# Designing an antibody against a helix-turn-helix protein

The starting design was an antibody Fv directed at a helix-turn-helix domain-containing protein from Eubacteriales. All structures and binding effects described here were computed, and would need confirming by experiment.

Target sequence: MKVKLDLKSLKLEVVRSGYSINEIAERTGLARQTISKVLNNEIAVRPSTAGKIAKALGVDVKSIILE

Starting design: VH: QVQLVQSGAEVKKPGASVKVSCKASGYTFTDNDIHWVRQAPGQGLEWMGEIFPNRGTTNYNEKFNTRVTMTRDTSTSTVYMELSSLRSEDTAVYYCVLVELTDDGYLWAYWGQGTTVTVSS VL: DIQLTQSPSFLSASVGDRVTITCSASTSINDVEWYQQKPGKAPKLLIYTTSKLQSGVPSRFSGSGSGTEFTLTISSLQPEDFATYYCHQSDYKPYTFGQGTKLEIK

Modelled complex:
């Protein structure tokens, strides 16, 4: 099962965090390409991927997923 | 397990349209993007665009933007690519591709068998 | 658009040879994919994210590179490896492919 990220909310949280794509990749263990894709595209990801991003940004995963 | 099965070969005249289908199985249809890539005889590969089946949103290569339409039917797990105003240079094999975003990158692992479209007068 | 230029376009080699194919991008990109294609067949993914081996692909295939220069290496060529190879970037739209490298039996 995959979840779709709320791109507007995700971008806002990245801005709030002040992290670069490289820093998010390091903190999550995800490929830089993966981070870049989720930030620029409507793409579904595994729930665990969404959770890793939320943890790296310091937010609840509910704030960055589409219902 | 994951399969993409495309509609059969088509012969068209210049100015006509073609609609190629791609039926997906072996995964949750709305979880992954479907892209379309074509290959003219003896030539390389050309990305045409993508559709996100959940919402049906699309992004097209600008080269085709005025002539291509991608749609989906979630009830049949099928995507469609329609190319209008066909020209002889549109003669190609058209592939649908299931692309998965993974933790390790953007995985272009599953290709349909291809649909040959021949445009001739 | 980002142009990918493969070198060489044609390569003649023997079973057991080490083969290297290069892919040069017109501007810096993050990663490339590599595909093998045989006549009448869809491309088969070999390498994604520059260096990661796709499931079911033999370990004699490897990829490396960064920025504008990427390579595919076949460490010991097998009879089934005679095919056309493509590099591909899917970082920036429109996604683009190299022109291909045809690997032929000597």
């Amino acid at each position: 099962m995959k979840v779709k990220l709320d791109l507007k909310s995700l971008k806002l949280e990245v801005v709030r965090s002040g992290y670069s794509i490289n820093e998010i990749a390091e903190r999550t263990g995800l490929a830089r390409q993966t981070i870049s894709k989720v930030l620029n595209n409507e793409i579904a990801v595994r729930p665990s991927t969404a959770g890793k991003i939320a943890k790296a940004l310091g937010v609840d995963v509910k704030s960055i997923i589409l219902e | 397990q994951v399969q993409l099965v495309q509609s059969g070969a088509e012969v068209k005249k210049p100015g006509a349209s073609v609609k190629v289908s791609c039926k997906a199985s072996g995964y949750t249809f709305t979880d992954n993007d479907i892209h379309w890539v074509r290959q003219a005889p003896g030539q390389g590969l050309e990305w045409m665009g993508e559709i996100f089946p959940n919402r049906g949103t699309t992004n097209y290569n600008e080269k085709f933007n005025t002539r291509v339409t991608m749609t989906r039917d979630t009830s049949t797990s099928t995507v469609y690519m329609e190319l209008s105003s066909l020209r002889s240079e549109d003669t190609a094999v058209y592939y649908c591709v299931l692309v998965e975003l993974t933790d390790d990158g953007y995985l272009w692992a599953y290709w349909g068998q291809g649909t040959t479209v021949t445009v001739s007068s | 658009d980002i142009q990918l230029t493969q070198s060489p376009s044609f390569l003649s080699a023997s079973v057991g040879d080490r083969v290297t194919i290069t892919c040069s991008a017109s501007t810096s990109i993050n990663d490339v994919e590599w595909y093998q294609q045989k006549p009448g067949k869809a491309p088969k993914l070999l390498i994604y994210t520059t260096s990661k081996l796709q499931s079911g692909v033999p370990s004699r295939f490897s990829g490396s590179g960064s920025g504008t220069e990427f390579t595919l290496t076949i460490s010991s060529l097998q009879p089934e490896d005679f095919a056309t190879y493509y590099c591909h970037q899917s970082d920036y739209k429109p996604y683009t492919f190299g022109q291909g490298t045809k690997l032929e039996i000597k």

Antibody residues are labelled heavy or light and numbered sequentially along each chain. Heavy CDR-H3 lay against the target helix carrying Gln33, Thr34 and Lys37, reaching as far as Thr49 and Lys52. Light CDR-L3 hydrogen-bonded to target Gln33, Lys37 and Asn41, while heavy Asp31, Asn32 and Glu100 gathered around target Lys2. Each variant was built on the template, meaning the best design so far, and compared with it.

1. Heavy p.Tyr106Ala was predicted to impair binding. In CDR-H3, the tyrosine had rested against target Gln33, Lys37 and Ile43. Alanine kept the backbone hydrogen bond to Gln33 but otherwise reached only Lys37, and light Asp91 lost its bond to Gln33. A methyl group probably covered too little of this surface.

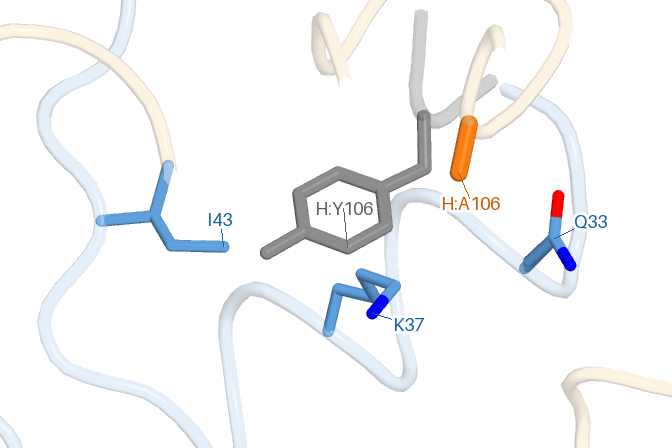
Heavy p.Tyr106Ala beside target Gln33, Lys37 and Ile43, with the old side chain gray, the new one orange and target residues blue. In every panel, a dashed line is a polar contact in that particular model; a bond that most other predictions lack is treated as absent in the text.

2. Heavy p.Arg55Ala left predicted binding about the same. This CDR-H2 arginine had only grazed target Lys4, Glu42 and Leu66, so it apparently contributed little. Alanine still brushed Lys4, and heavy Tyr106 lost contact with target Ile43. The template kept its arginine.

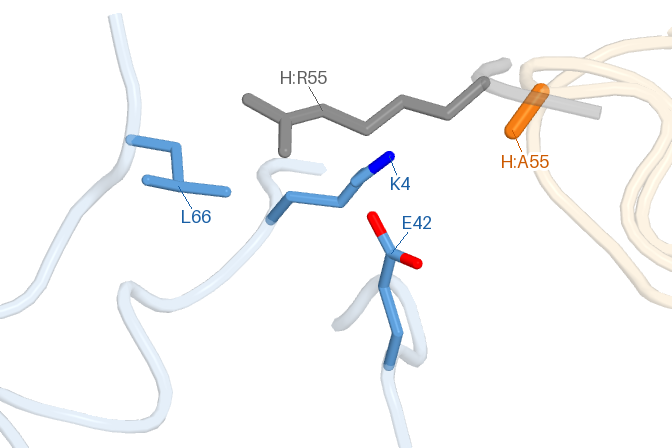
Heavy p.Arg55Ala with target Lys4, Glu42 and Leu66.

3. Heavy p.Asp103Tyr scored far below the template. The CDR-H3 aspartate had formed a salt bridge with target Lys52, hydrogen-bonded to Thr49 and the backbone of Ala31, and touched Leu30. The variant could not be placed reliably on the target, perhaps because a neutral ring could not reproduce that polar network.

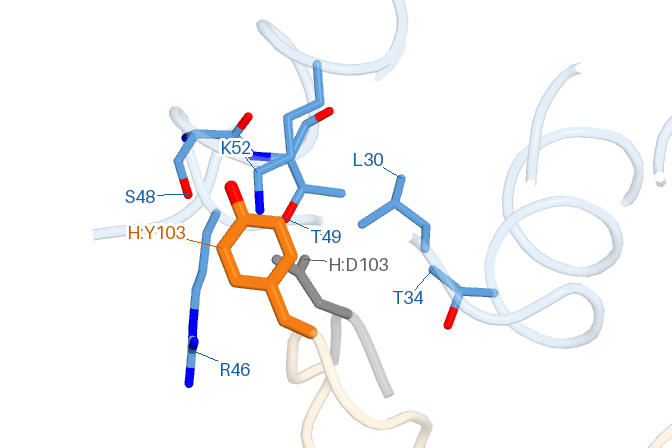
Heavy p.Asp103Tyr, overlaid on the earlier design's pose, near target Leu30, Thr34, Arg46, Ser48, Thr49 and Lys52.

4. With light p.Tyr95Ser, predicted binding was much weaker. The CDR-L3 tyrosine had hydrogen-bonded to target Lys37, and without it no dependable complex emerged. Serine also carries a hydroxyl, but probably holds it too close to the backbone to reach the lysine.

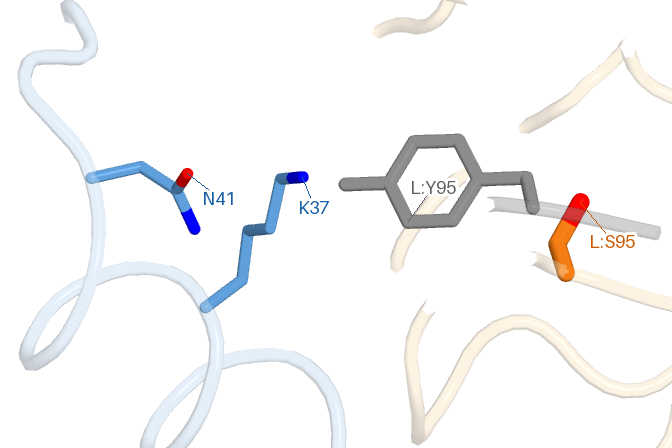
Light p.Tyr95Ser with target Lys37 and Asn41.

5. Heavy p.Asp103Ser was a far poorer predicted binder, with an uncertain binding mode. Since small serine fared as badly as tyrosine, bulk alone seemed an unlikely explanation. Both removed the carboxylate that had paired with target Lys52.

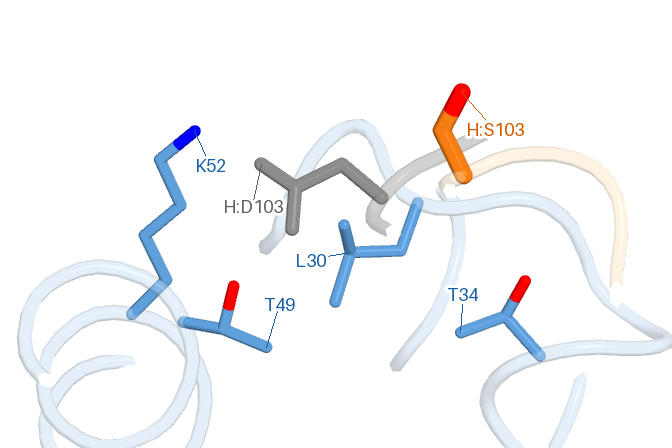
Heavy p.Asp103Ser near target Leu30, Thr34, Thr49 and Lys52.

6. Heavy p.Leu101Tyr was predicted to diminish binding sharply. This CDR-H3 leucine had nestled among target Thr34, Lys37 and Ile43, whereas the variant found no convincing position. The site may be shaped too closely around leucine to accept a longer, rigid ring.

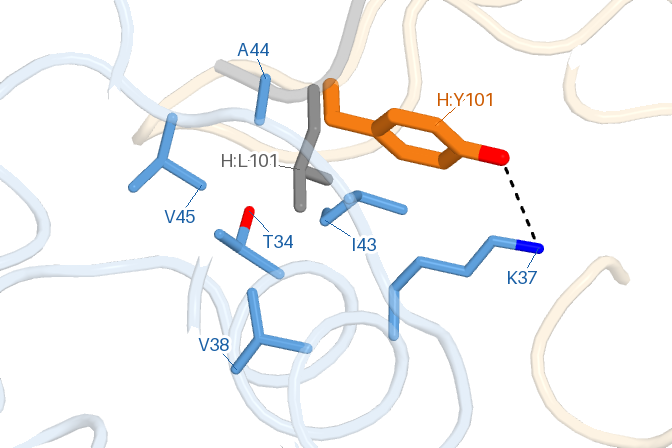
Heavy p.Leu101Tyr among target Thr34, Lys37, Val38, Ile43, Ala44 and Val45.

7. Together, heavy p.Asn32Asp, heavy p.Glu100Asp and light p.Tyr92Trp were predicted to improve binding, and became the template. At heavy position 32, in CDR-H1, a hydrogen bond to target Lys2 became a salt bridge. Heavy Asp100 kept the glutamate's pairing with Lys2 and added target Arg46, to which the heavy Leu101 backbone now also bonded. Light Trp92 met target Asn40, where tyrosine had made no lasting contact. Acidic groups plausibly suited this basic patch, though no single substitution could be credited.

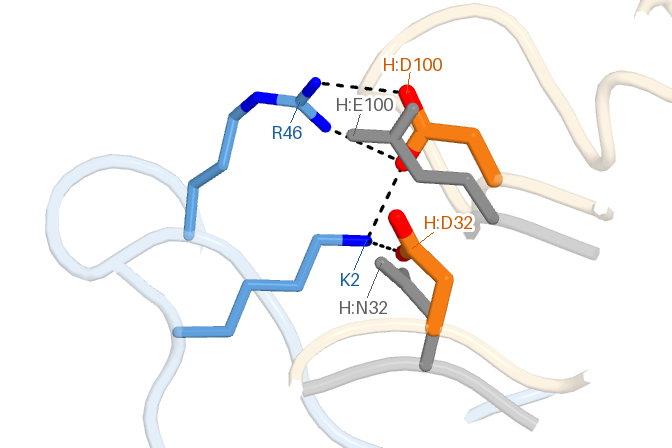
Heavy p.Glu100Asp and p.Asn32Asp with target Lys2 and Arg46.

8. Heavy p.Asn54Tyr was predicted to boost binding greatly and was carried forward. The CDR-H2 asparagine had lacked a regular partner, but tyrosine lay against target Lys4 and Glu67 and hydrogen-bonded to the latter. Heavy Asp31 also gained a salt bridge to Lys4, and heavy Phe52 met target Glu42 and Ala44. The ring seemed to extend the interface toward the target's two termini.

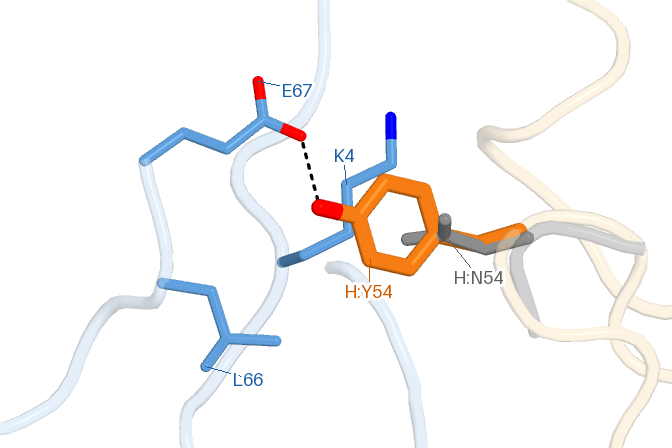
Heavy p.Asn54Tyr near target Lys4, Leu66 and Glu67, with the old binder overlaid on the new pose.

9. Heavy p.Thr102Val scored far below the template. Both residues made the same backbone hydrogen bond from CDR-H3 to target Thr34, so the contacts did not explain the drop. Valine swaps threonine's hydroxyl for a methyl, and that hydroxyl may have supported the loop's shape.

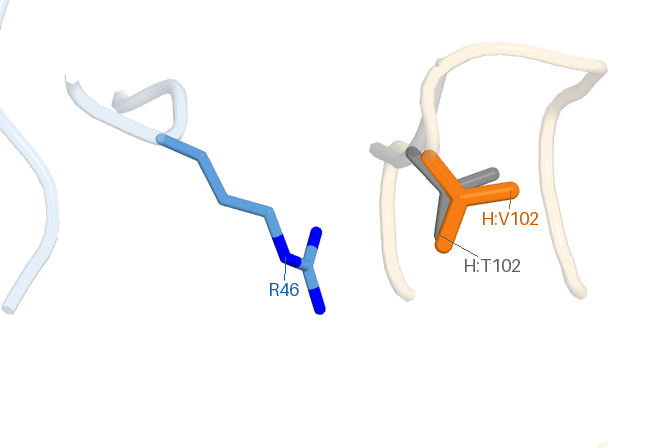
Heavy p.Thr102Val beside target Arg46.

10. Combining heavy p.Tyr54Asp, heavy p.Thr57Arg and light p.Lys93Asn gave weaker predicted binding. Heavy Asp54 traded the ring's contacts for a salt bridge to target Lys4, while heavy Asp31 lost its own. Heavy Arg57, in CDR-H2, formed a salt bridge with target Glu42, which threonine had hydrogen-bonded. Light Asn93 dropped the lysine's bond to target Asn41. The new charge pairs apparently did not offset the losses, but the individual effects could not be separated.

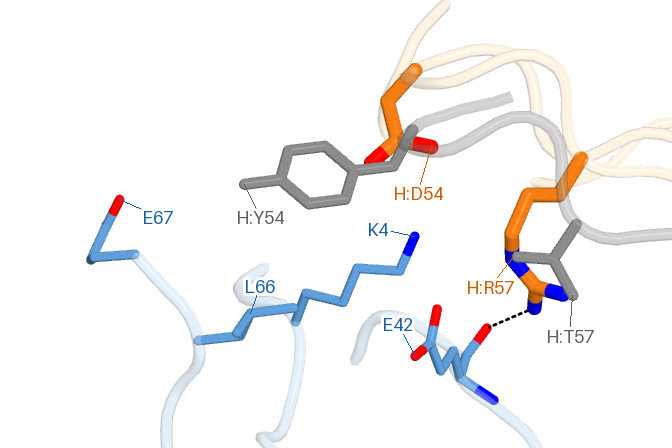
Heavy p.Tyr54Asp and p.Thr57Arg with target Lys4, Glu42, Leu66 and Glu67.

11. Heavy p.Asp33Ser was a better predicted binder and became the template. The CDR-H1 aspartate had skimmed target Glu42 and Ile43, and serine made no persistent contact at all. The gain may have come from removing a negative charge next to Glu42.

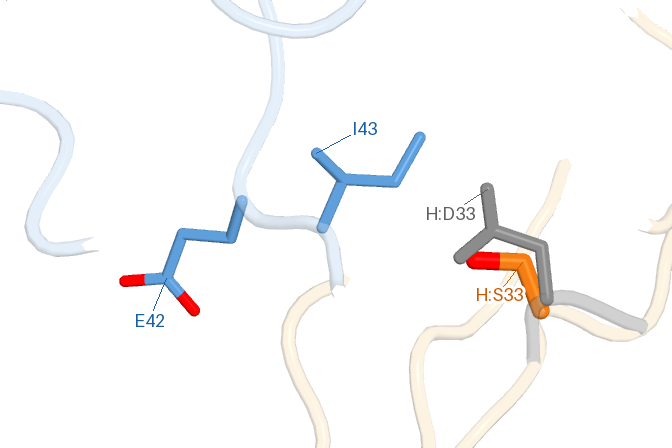
Heavy p.Asp33Ser near target Glu42 and Ile43.

12. Heavy p.Tyr54Lys was predicted to impair binding severely. In the current template, the tyrosine lay against target Lys4 and Leu66, but lysine held on to neither. Heavy Phe52 lost Lys4 too, and heavy Asp31 shifted from target Lys2 to Ala44. Losing the ring and bringing a positive charge toward Lys4 could both have contributed.

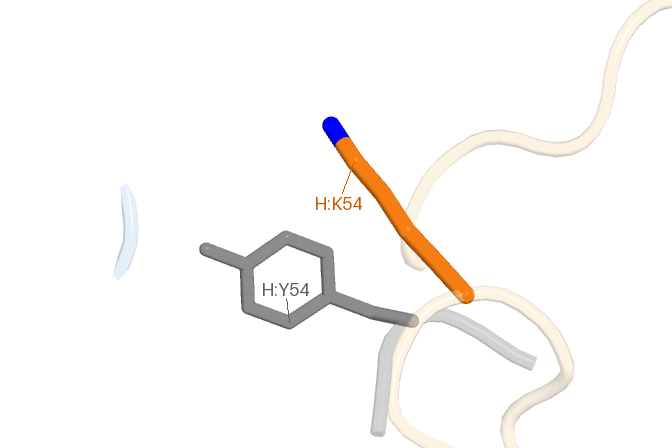
Heavy p.Tyr54Lys, with the old binder overlaid on the new pose and no target residue close enough to draw.

13. For heavy p.Leu101Ile, predicted binding was weaker. Isoleucine retained leucine's contacts and added target Val45. Elsewhere, heavy Tyr106 exchanged target Ile43 for Gln33, heavy Asp103 lost its backbone bond to target Thr34, and heavy Arg55 left target Leu66. Branching nearer the backbone may have nudged CDR-H3, so this site seemed sensitive to shape as well as size.

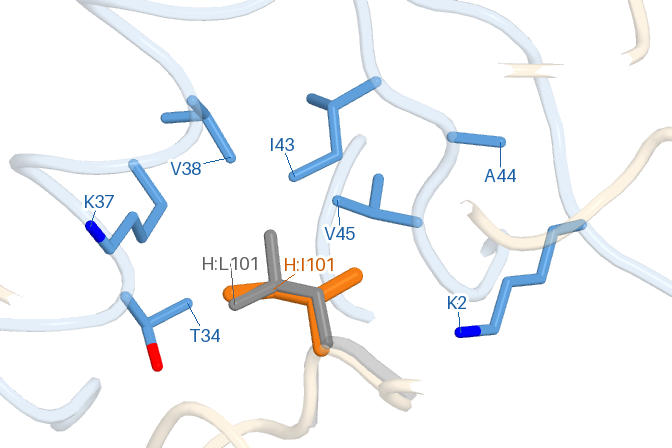
Heavy p.Leu101Ile among target Lys2, Thr34, Lys37, Val38, Ile43, Ala44 and Val45.

14. The variant with heavy p.Thr30Ile, light p.Ser90Thr and light p.Tyr95Asn scored far below the template, and its placement was unreliable. Heavy Thr30 had been only marginally in touch with target Lys4. Light Ser90 had hydrogen-bonded to target Gln33 and Lys37, and light Tyr95 to Lys37. The earlier serine variant made the loss of Tyr95 a plausible cause, though the other substitutions may have mattered too.

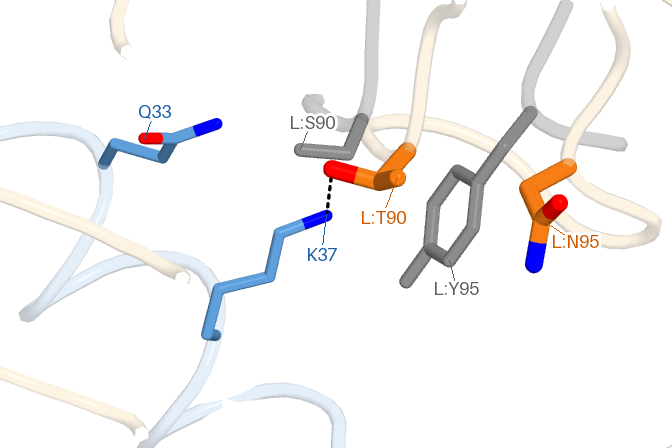
Light p.Ser90Thr and p.Tyr95Asn with target Gln33 and Lys37.

15. Heavy p.Tyr106Asp was a much poorer predicted binder. Aspartate kept the backbone bond to target Gln33 and gained a salt bridge to Lys37, but no longer reached Ile43. Light Asp91 lost its backbone bond to Lys37, and heavy Phe52 parted from target Lys4. As with alanine, the ring's broad surface was probably missed, and a charge pair did not compensate.

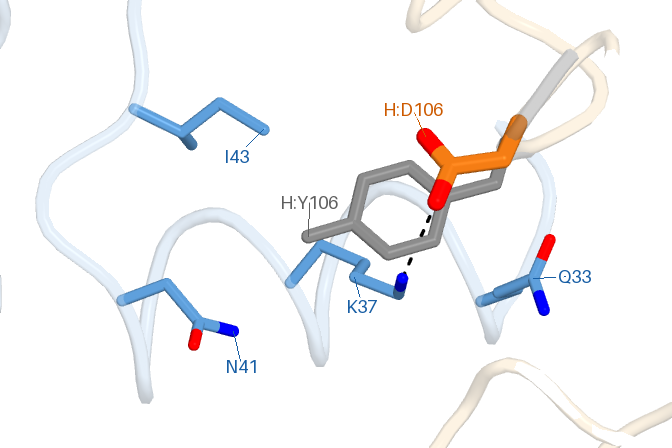
Heavy p.Tyr106Asp beside target Gln33, Lys37, Asn41 and Ile43.

16. Light p.Tyr95Gln was predicted to diminish binding. Glutamine did not maintain the hydrogen bond to target Lys37, and light Asp91 lost its bonds to Gln33 and Lys37, although heavy Asp31 picked up target Met1. Tyrosine's rigid reach may both position its hydroxyl and steady CDR-L3.

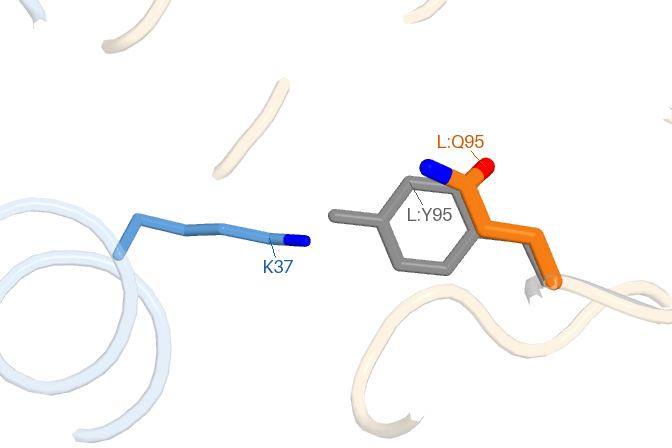
Light p.Tyr95Gln with target Lys37.

17. Heavy p.Tyr54Leu gave far weaker predicted binding. Where tyrosine had covered target Lys4 and Leu66, leucine yielded no trustworthy model of the complex. Hydrophobicity alone seemed insufficient, and the comparison with asparagine and lysine also pointed toward a flat aromatic ring.

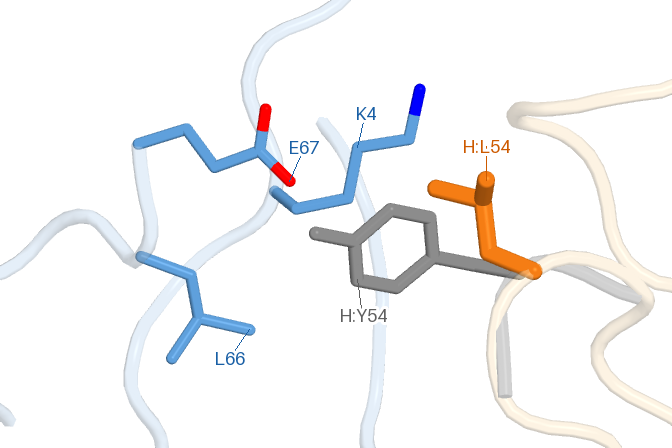
Heavy p.Tyr54Leu, overlaid on the earlier design's pose, near target Lys4, Leu66 and Glu67.

18. Light p.Lys93Gln scored far below the template. The CDR-L3 lysine's hydrogen bond to target Asn41 disappeared, and CDR-H2 rearranged: heavy Phe52 moved from target Lys4 and Glu42 to Asn41, and heavy Arg55 from Leu66 to Glu42. Lysine's length or charge may have helped hold the whole Fv in register.

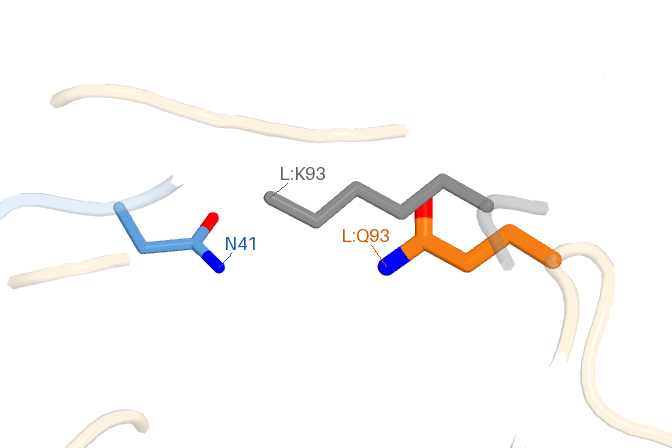
Light p.Lys93Gln with target Asn41.

The best design was variant 11, carrying heavy p.Asn32Asp, p.Asp33Ser, p.Asn54Tyr and p.Glu100Asp, plus light p.Tyr92Trp. It was a far better predicted binder than the starting design, with a confidently modelled interface.

Final design: VH: QVQLVQSGAEVKKPGASVKVSCKASGYTFTDDSIHWVRQAPGQGLEWMGEIFPYRGTTNYNEKFNTRVTMTRDTSTSTVYMELSSLRSEDTAVYYCVLVDLTDDGYLWAYWGQGTTVTVSS VL: DIQLTQSPSFLSASVGDRVTITCSASTSINDVEWYQQKPGKAPKLLIYTTSKLQSGVPSRFSGSGSGTEFTLTISSLQPEDFATYYCHQSDWKPYTFGQGTKLEIK

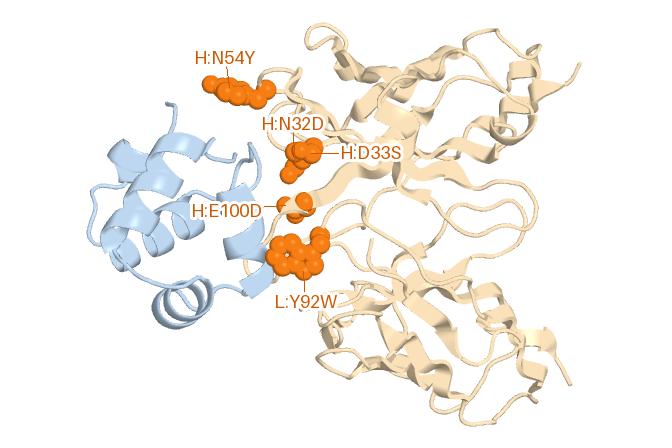
The whole final complex, with the target pale blue, the binder pale orange and side chains that differ from the start as orange spheres.

Against this target, the predictions favored a closely fitted CDR-H3: heavy Leu101 and Tyr106 over target Lys37 and Ile43, threonine at heavy 102, and a carboxylate at heavy 103 facing target Thr49 and Lys52. From CDR-L3, they favored the long, hydrogen-bonding side chains of light Tyr95 and Lys93, reaching target Lys37 and Asn41. Heavy Tyr54 supplied an aromatic surface for target Lys4 and Leu66. Aspartates at heavy 32 and 100 appeared to suit target Lys2 and Arg46, although they were tested only as part of a group.

The predictions argued against an acid at heavy 33 beside target Glu42, against reshaping heavy Leu101, and against giving up an interface tyrosine, even in exchange for a salt bridge.